Side-chain edits in a nanobody directed at a TonB C-terminal domain-containing protein

Target, from Flavobacterium: MQNFLFLAIALFAFQMVSAQESTNVQDETIYYTADLEVRPEFYGGMAIFIKFIGTNYQVPDVKNLNGKVLVTFVVEKDGSLTNFKVRKDLGYGTGDEAIRVLKLSPKWKPGVLNGKNVRCAYSLPINVMGKL

Starting nanobody (VHH), the binder: QVQLQESGGGLVQAGGSLRLSCAVSGSISSINILDWYRQAPGKQRELVASLPKGGSPSYADSVKGRFTITRDNAKNTVYLQMNSLKPEDTAVYYCHALRYTLVGGITIGAYWGQGTQVTVSS

Predicted complex (target, then binder):
């Protein structure tokens, strides 16, 4: 009786540890878009995303403003955008403006790998053309 | 490179009408979104009307029913018809063009005109 009970407790504890390890599989991995089966996408598609950026992005009134703004962020498993970083800007708040606009974004369709939603790094270049 | 030039601004009485034009150098067919913005003195630039290629126009609430955005592809021109003008419509009006491509990633080009003054007297 007692030896059978200790065996049952040990088997249950092993199952609990295995289940915890399975449910605690690290969710912190960030994948690159090139490694995914399905790339993350703005809800409504990239044509709608480009319009969203263009219609909300305010270009400062600065002569000869011409170049690329580069921001990176993470598309989370739930489609939320996090971890915004300005990688390149033109000054005059052009990088921070890109982040402001991205924070207005609805949730994206997340990236998919092995049939699961995954966290994905995303790189967004914006060509900015201002007044002469 | 896209260049935009507005014309048709001026002084008009309240209740009057005005049509702004924006000439697009190069092919207007390469432009994905054509917009009109305005900026009143001491205020931020605001979107007034937007016309996506192949889509329906949209308007700011303050101008709905009074303003109409259209395009003429043969003339490479976008228009803003402004009716029932009010003193609060006084601003510099700007043409804006958005061109984008997905080749090699997302690239968005935004182009502005020089602006045209609209003054609505009471």
């Amino acid at each position: 009786m007692q030896n059978f009970l200790f065996l049952a407790i040990a088997l249950f504890a092993f199952q609990m540890v295995s289940a915890q390890e399975s449910t605690n599989v690290q969710d912190e991995t960030i994948y690159y878009t090139a490694d995914l089966e399905v790339r993350p996408e703005f809800y409504g598609g990239m044509a709608i995303f480009i319009k969203f950026i263009g219609t909300n992005y305010q270009v400062p009134d600065v002569k000869n403003l011409n170049g690329k703004v580069l921001v990176t962020f993470v598309v989370e498993k739930d489609g939320s955008l996090t971890n915004f970083k300005v990688r390149k800007d033109l000054g005059y708040g052009t990088g921070d403006e890109a982040i402001r606009v991205l924070k207005l974004s609805p949730k994206w369709k997340p990236g998919v790998l092995n049939g699961k939603n995954v966290r994905c790094a995303y790189s967004l270049p914006i060509n900015v053309m201002g007044k002469l | 490179q896209v260049q935009l030039q507005e014309s048709g601004g001026g002084l008009v009485q309240a209740g009057g009408s005005l049509r702004l034009s924006c000439a697009v150098s190069g092919s207007i067919s390469s432009i994905n979104i054509l917009d009109w913005y305005r900026q009143a003195p001491g205020k931020q630039r605001e979107l007034v009307a937007s016309l996506p290629k192949g889509g329906s126009p949209s308007y700011a609430d303050s101008v709905k029913g009074r303003f109409t955005i259209t395009r003429d592809n043969a003339k490479n021109t976008v228009y803003l018809q402004m009716n029932s003008l009010k003193p609060e419509d006084t601003a510099v009006y700007y043409c804006h063009a958005l061109r984008y491509t997905l080749v090699g990633g997302i690239t968005i080009g935004a182009y502005w005109g020089q602006g045209t003054q609209v003054t609505v007297s009471s």

The target site comprises a helical stretch (Met46 to Thr55), the loop after it (Tyr57 to Asp61), and a strand (Leu124 to Met129) leading into a tail that ends at Leu132. The starting binder engages helix and strand mainly through CDR3. Numbering is sequential along each chain and follows no antibody scheme. All structures and binding outcomes here are computational predictions, and none comes from an experiment. Each trial edits the binder and is compared with the best design so far.

Trial 1. Y100R is predicted to be deleterious. The binder's Tyr100, in CDR3, rests against Ile50 of the target helix, whereas the arginine variant has no reliable pose. A flexible, charged side chain is probably a poor substitute for a ring on this nonpolar surface.

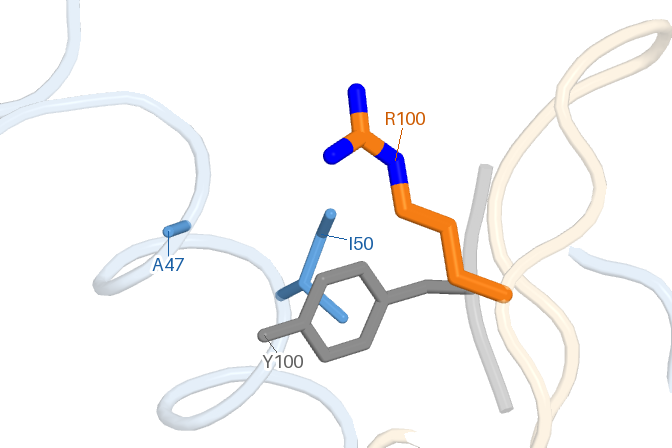
Y100R near target Ala47 and Ile50, with the old side chain gray, the new one orange and target residues blue. Here and below, any dashes link polar atoms that lie close in one sampled model; some don't hold up in repeat predictions, and the text doesn't count them.

Trial 2. I106L+T107N ranks better and is carried forward. In CDR3, Leu106 keeps the isoleucine's contacts with target Phe49, Ile50 and Leu124, adds Met46 and Ile126, and makes backbone hydrogen bonds with Asn127. The binder's Asn107 hydrogen-bonds to Asn127, which the threonine only lay against. Pairing two amides is chemically sensible, but neither edit can be credited alone.

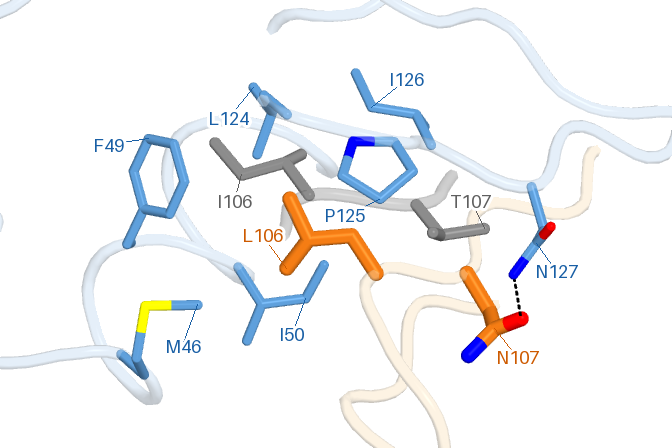
I106L+T107N near target Met46, Phe49, Ile50 and Leu124 to Asn127, with the old binder overlaid on the new pose.

Trial 3. G109S is expected to hurt. The binder's Gly109, in CDR3, only grazes target Met129, and with serine the complex cannot be modelled with confidence. This design may lack room for a side chain there, although so faint a contact settles little.

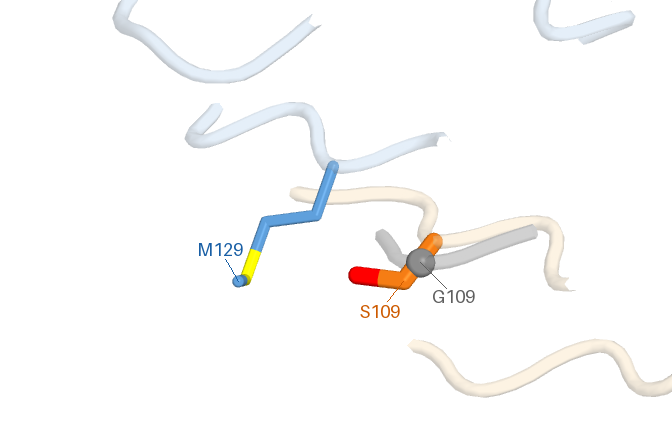
G109S near target Met129, with the variant overlaid on the earlier pose.

Trial 4. Y111V brings a large predicted gain and is kept. Tyr111, at the end of CDR3, brushes target Met129 and Lys131, while valine packs against Leu132. The binder's Gln1, Val2 and Ile33 gain contacts with target Lys131, Leu132 and Thr55, respectively. Its Ile108 loses Ile53 and Gly54, and its Ala110 loses a backbone hydrogen bond to Met129. The smaller hydrophobic side chain plausibly lets the target's tail settle against the binder.

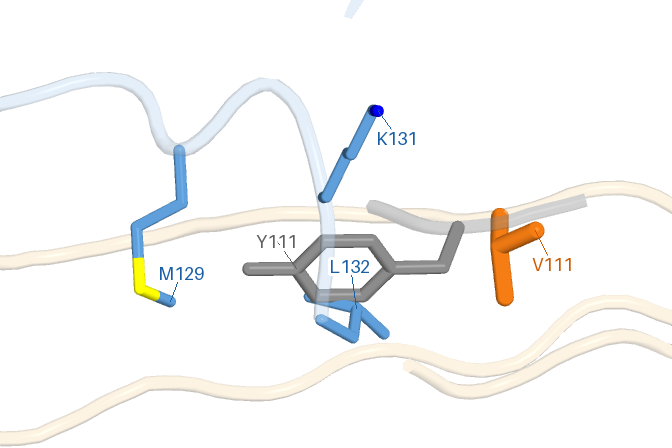
Y111V near target Met129, Lys131 and Leu132.

Trial 5. I31R+G104S ranks far worse. Ile31 in CDR1 lightly touches target Leu132, and Gly104 in CDR3 lightly touches Asn127; the variant has no dependable pose. Either a charge beside the leucine or reduced loop flexibility could be responsible.

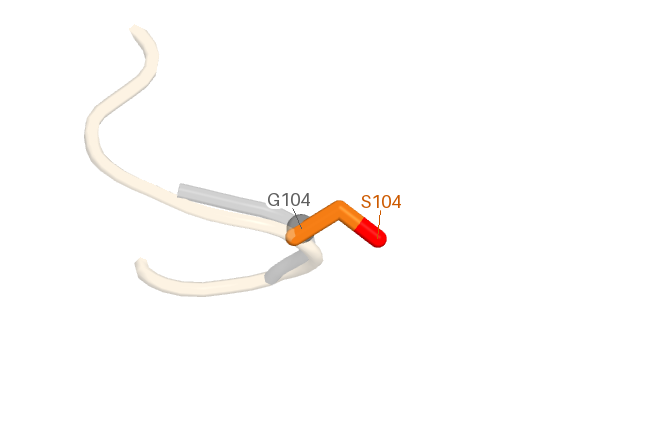
G104S, with no target residue close enough to be drawn.

Trial 6. L106I is superior by the score, so isoleucine returns while Asn107 and Val111 stay. Ile106 gives up target Leu124 but retains Met46, Phe49, Ile50, Ile126 and the backbone bond to Asn127. Elsewhere, the binder's Ile31 gains target Leu132, Ile108 trades Val59 for Ile53, and Ala110 recovers its backbone bond to Met129, though Arg99 and Asn107 stop packing on Met129. Isoleucine's β-branch favors an extended backbone, which may suit pairing with the target strand.

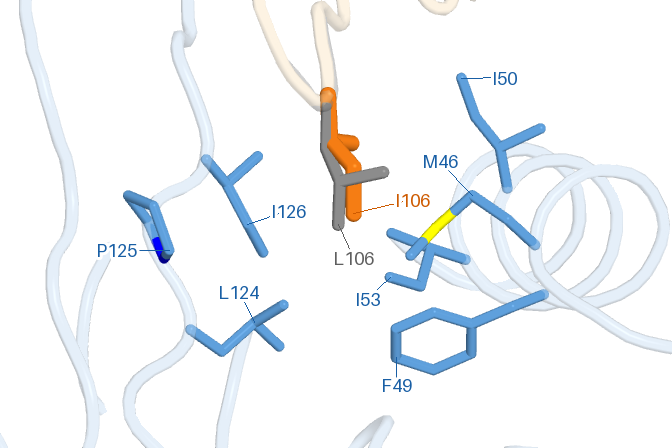
L106I among target Met46, Phe49, Ile50, Ile53 and Leu124 to Ile126.

Trial 7. I31V+Y100D produces a large predicted loss. Beforehand, the binder's Ile31 contacts target Leu132 and its Tyr100 covers Ile50, Lys51 and Gly54; afterwards, no pose is trustworthy. Aspartate puts a short, charged group where a broad ring lay, a likely cost, though the shorter valine may contribute.

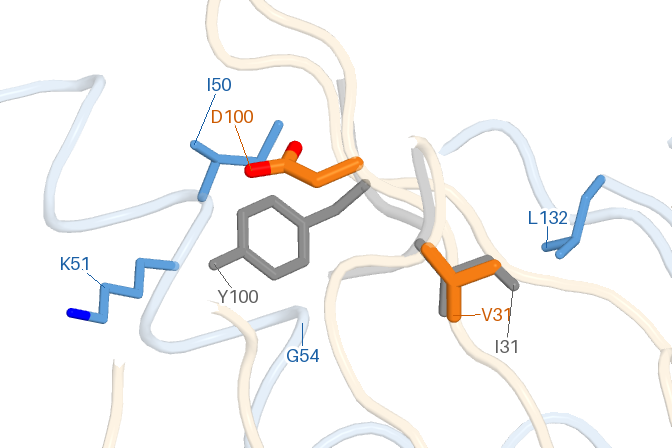
I31V+Y100D near target Ile50, Lys51, Gly54 and Leu132, overlaid on the earlier pose.

Trial 8. A97M+L102A is far inferior by the score. At the base of CDR3, methionine makes only the same marginal contact with target Leu132 as alanine. Ala102 keeps target Ile50 but no longer reaches Met46, and the binder's Trp112 loses its hydrogen bond to the Val59 backbone. Lost hydrophobic cover and crowding by methionine are both possible causes.

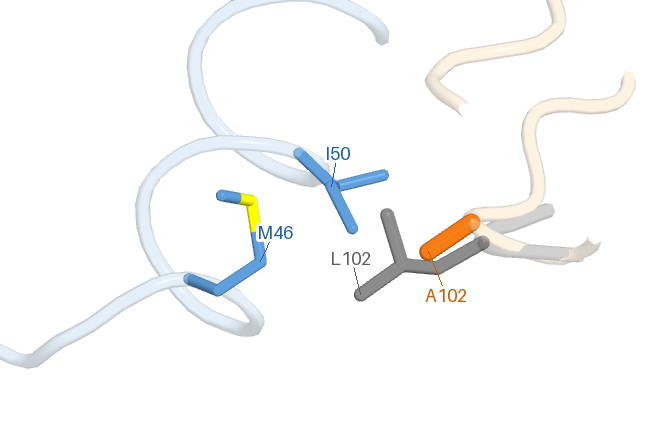
L102A near target Met46 and Ile50.

Trial 9. R99L+G109Q is expected to hurt greatly. In CDR3, Arg99 grazes target Leu132, whereas leucine makes no lasting contact. Gln109 packs on target Met129, where glycine skimmed Met129, Lys131 and Leu132. The binder's Gln1 gains Leu132, but Val2 and Ile31 lose it, and Ala110 loses its backbone bond to Lys131. The pair appears to unseat the target's tail.

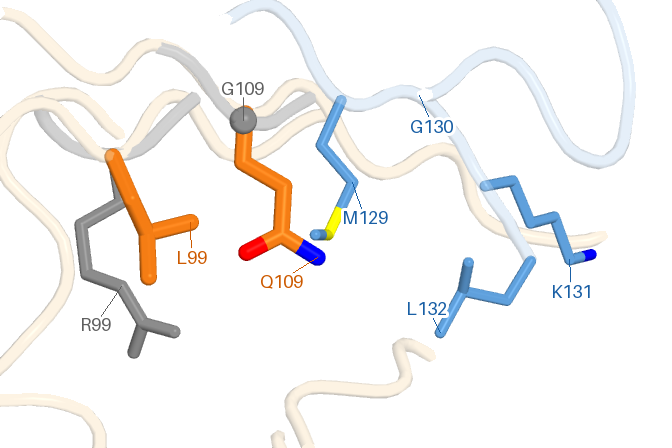
R99L+G109Q near target Met129 to Leu132.

Trial 10. L102V+I106T ranks much worse. The binder's Leu102 and Ile106 both cover target Met46 and Ile50, with Ile106 also reaching Phe49 and Ile126. The variant cannot be placed confidently, perhaps because shortening one side chain and making the other polar weakens a shared hydrophobic cluster.

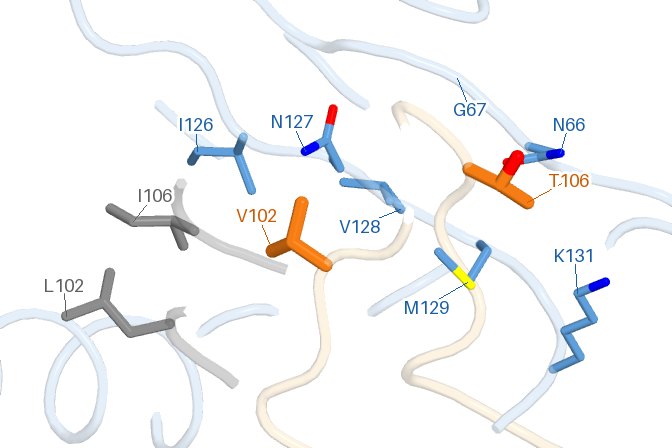
L102V+I106T overlaid on the earlier pose, with target Asn66, Gly67, Ile126 to Met129 and Lys131.

Trial 11. Y100F is predicted to be deleterious. Phenylalanine lies on the same target residues as tyrosine: Ile50, Lys51 and Gly54. The missing hydroxyl therefore seems to matter, although the contacts do not reveal why.

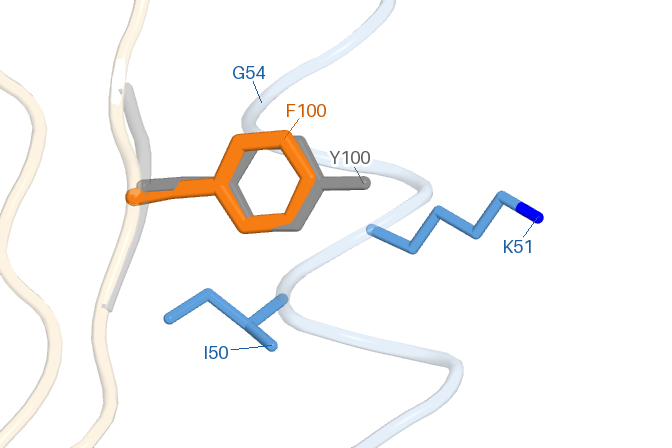
Y100F against target Ile50, Lys51 and Gly54.

Trial 12. P52A is predicted to be neutral and is not adopted. Neither proline nor alanine at this CDR2 position holds a stable contact with the target, consistent with a position outside the interface.

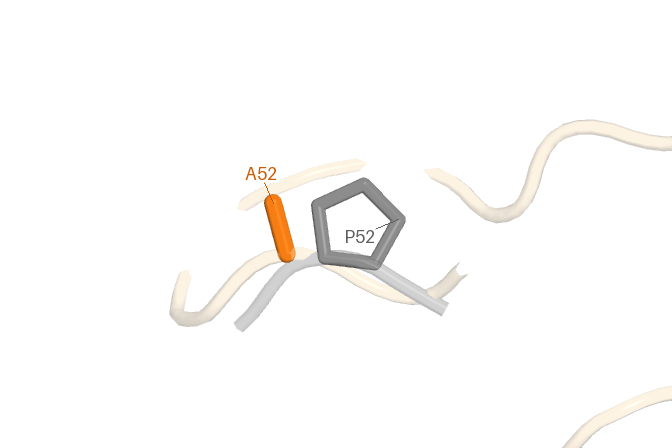
P52A, with no target residue close enough to be drawn.

Trial 13. R99I+Y100R gives a large predicted loss. The edits replace the binder's Arg99, at the edge of target Leu132, and the Tyr100 ring on the helix, leaving no credible pose. Arginine at 100 was already unfavorable alone in trial 1, so it probably contributes; the effect of Ile99 is unresolved.

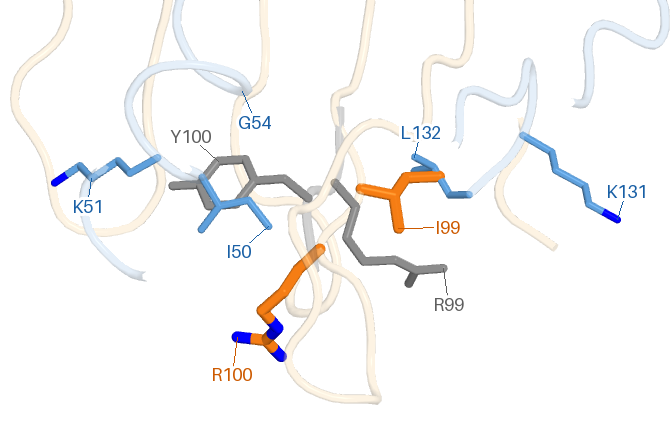
R99I+Y100R near target Ile50, Lys51, Gly54, Lys131 and Leu132, overlaid on the earlier pose.

Trial 14. I106T+V111T is predicted to be strongly deleterious. The binder's Ile106 sits between the target's helix and strand, and its Val111 against Leu132; with two threonines, the pose becomes uncertain. Threonine preserves β-branching but brings a hydroxyl to each nonpolar contact, suggesting that branching alone is insufficient at one or both.

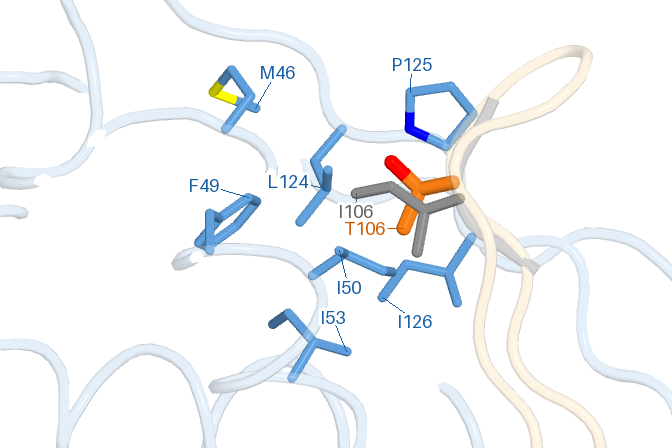
I106T among target Met46, Phe49, Ile50, Ile53 and Leu124 to Ile126.

Trial 15. G109S is expected to help and is kept. Where glycine skims target Met129, Lys131 and Leu132, serine packs against Leu132. The binder's Ile106 gains target Ile53, while Ile108 loses Tyr57. The same edit ranked worse in trial 3, before Y111V and L106I. Those changes may have positioned the tail so that a small side chain can meet it.

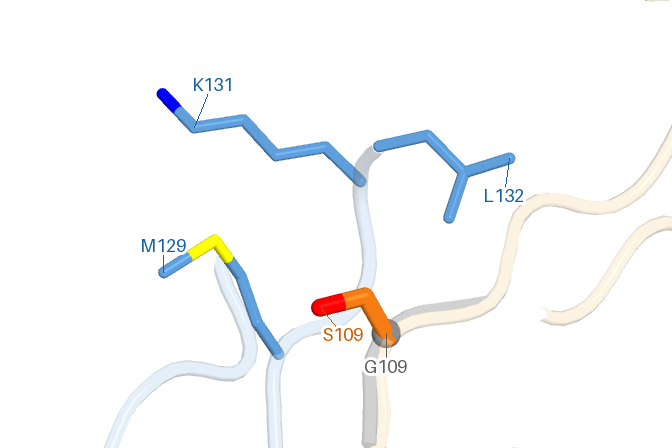
G109S near target Met129, Lys131 and Leu132.

Trial 16. V111I is inferior by the score. Isoleucine keeps valine's contact with target Leu132 and adds Lys131, and the binder's Ile108 regains Tyr57. These added contacts do not explain the loss; since valine also outranked tyrosine, the space may favor a compact side chain.

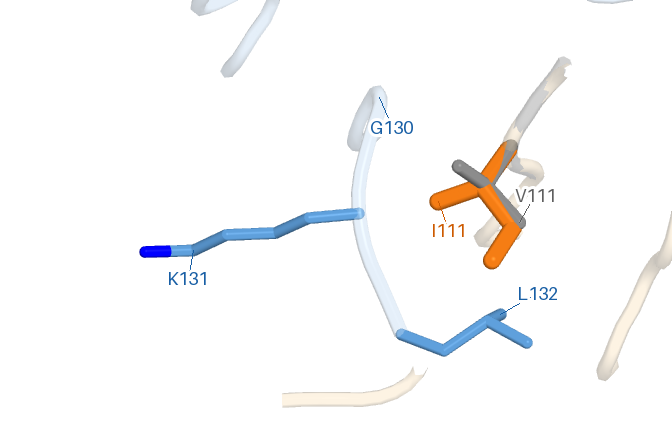
V111I near target Gly130, Lys131 and Leu132.

The best design overall comes from trial 15 and carries T107N+G109S+Y111V. It ranks far better than the start, and its interface is predicted with confidence.

Final sequence: QVQLQESGGGLVQAGGSLRLSCAVSGSISSINILDWYRQAPGKQRELVASLPKGGSPSYADSVKGRFTITRDNAKNTVYLQMNSLKPEDTAVYYCHALRYTLVGGINISAVWGQGTQVTVSS

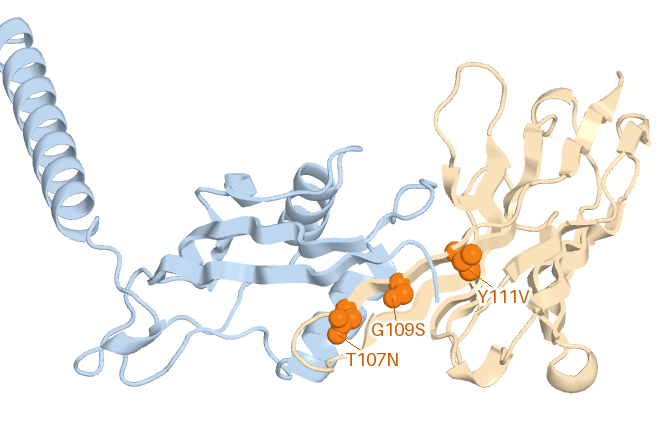
The final complex, with the target pale blue, the binder pale orange and side chains that differ from the start as orange spheres.

Against this target, the predictions favor a CDR3 that covers the helix while pairing with the strand. On the helix, the binder's position 100 prefers tyrosine, Leu102 covers target Met46 and Ile50, and position 106 prefers isoleucine in the hydrophobic patch extending to Ile126. Binder residues 106, 108 and 110 form backbone hydrogen bonds with target Asn127, Met129 and Lys131, supported by the Asn107 bond to Asn127. Around target Leu132, the favored arrangement is valine at 111 and, in that setting, serine at 109, alongside the binder's Val2, Ile31 and Arg99. The framework also participates: Tyr37 and Trp112 meet the target loop, and Arg45 forms a salt bridge with target Asp61.

The predictions argue against charge or loss of the hydroxyl at 100, and against larger side chains at 111. They also discourage shortening Leu102, placing threonine at 106 or 111, and replacing Ile31 or Arg99, although those edits appear only in pairs. Extra contacts do not guarantee a predicted gain, and an edit that hurts in one design may help once its neighbors change.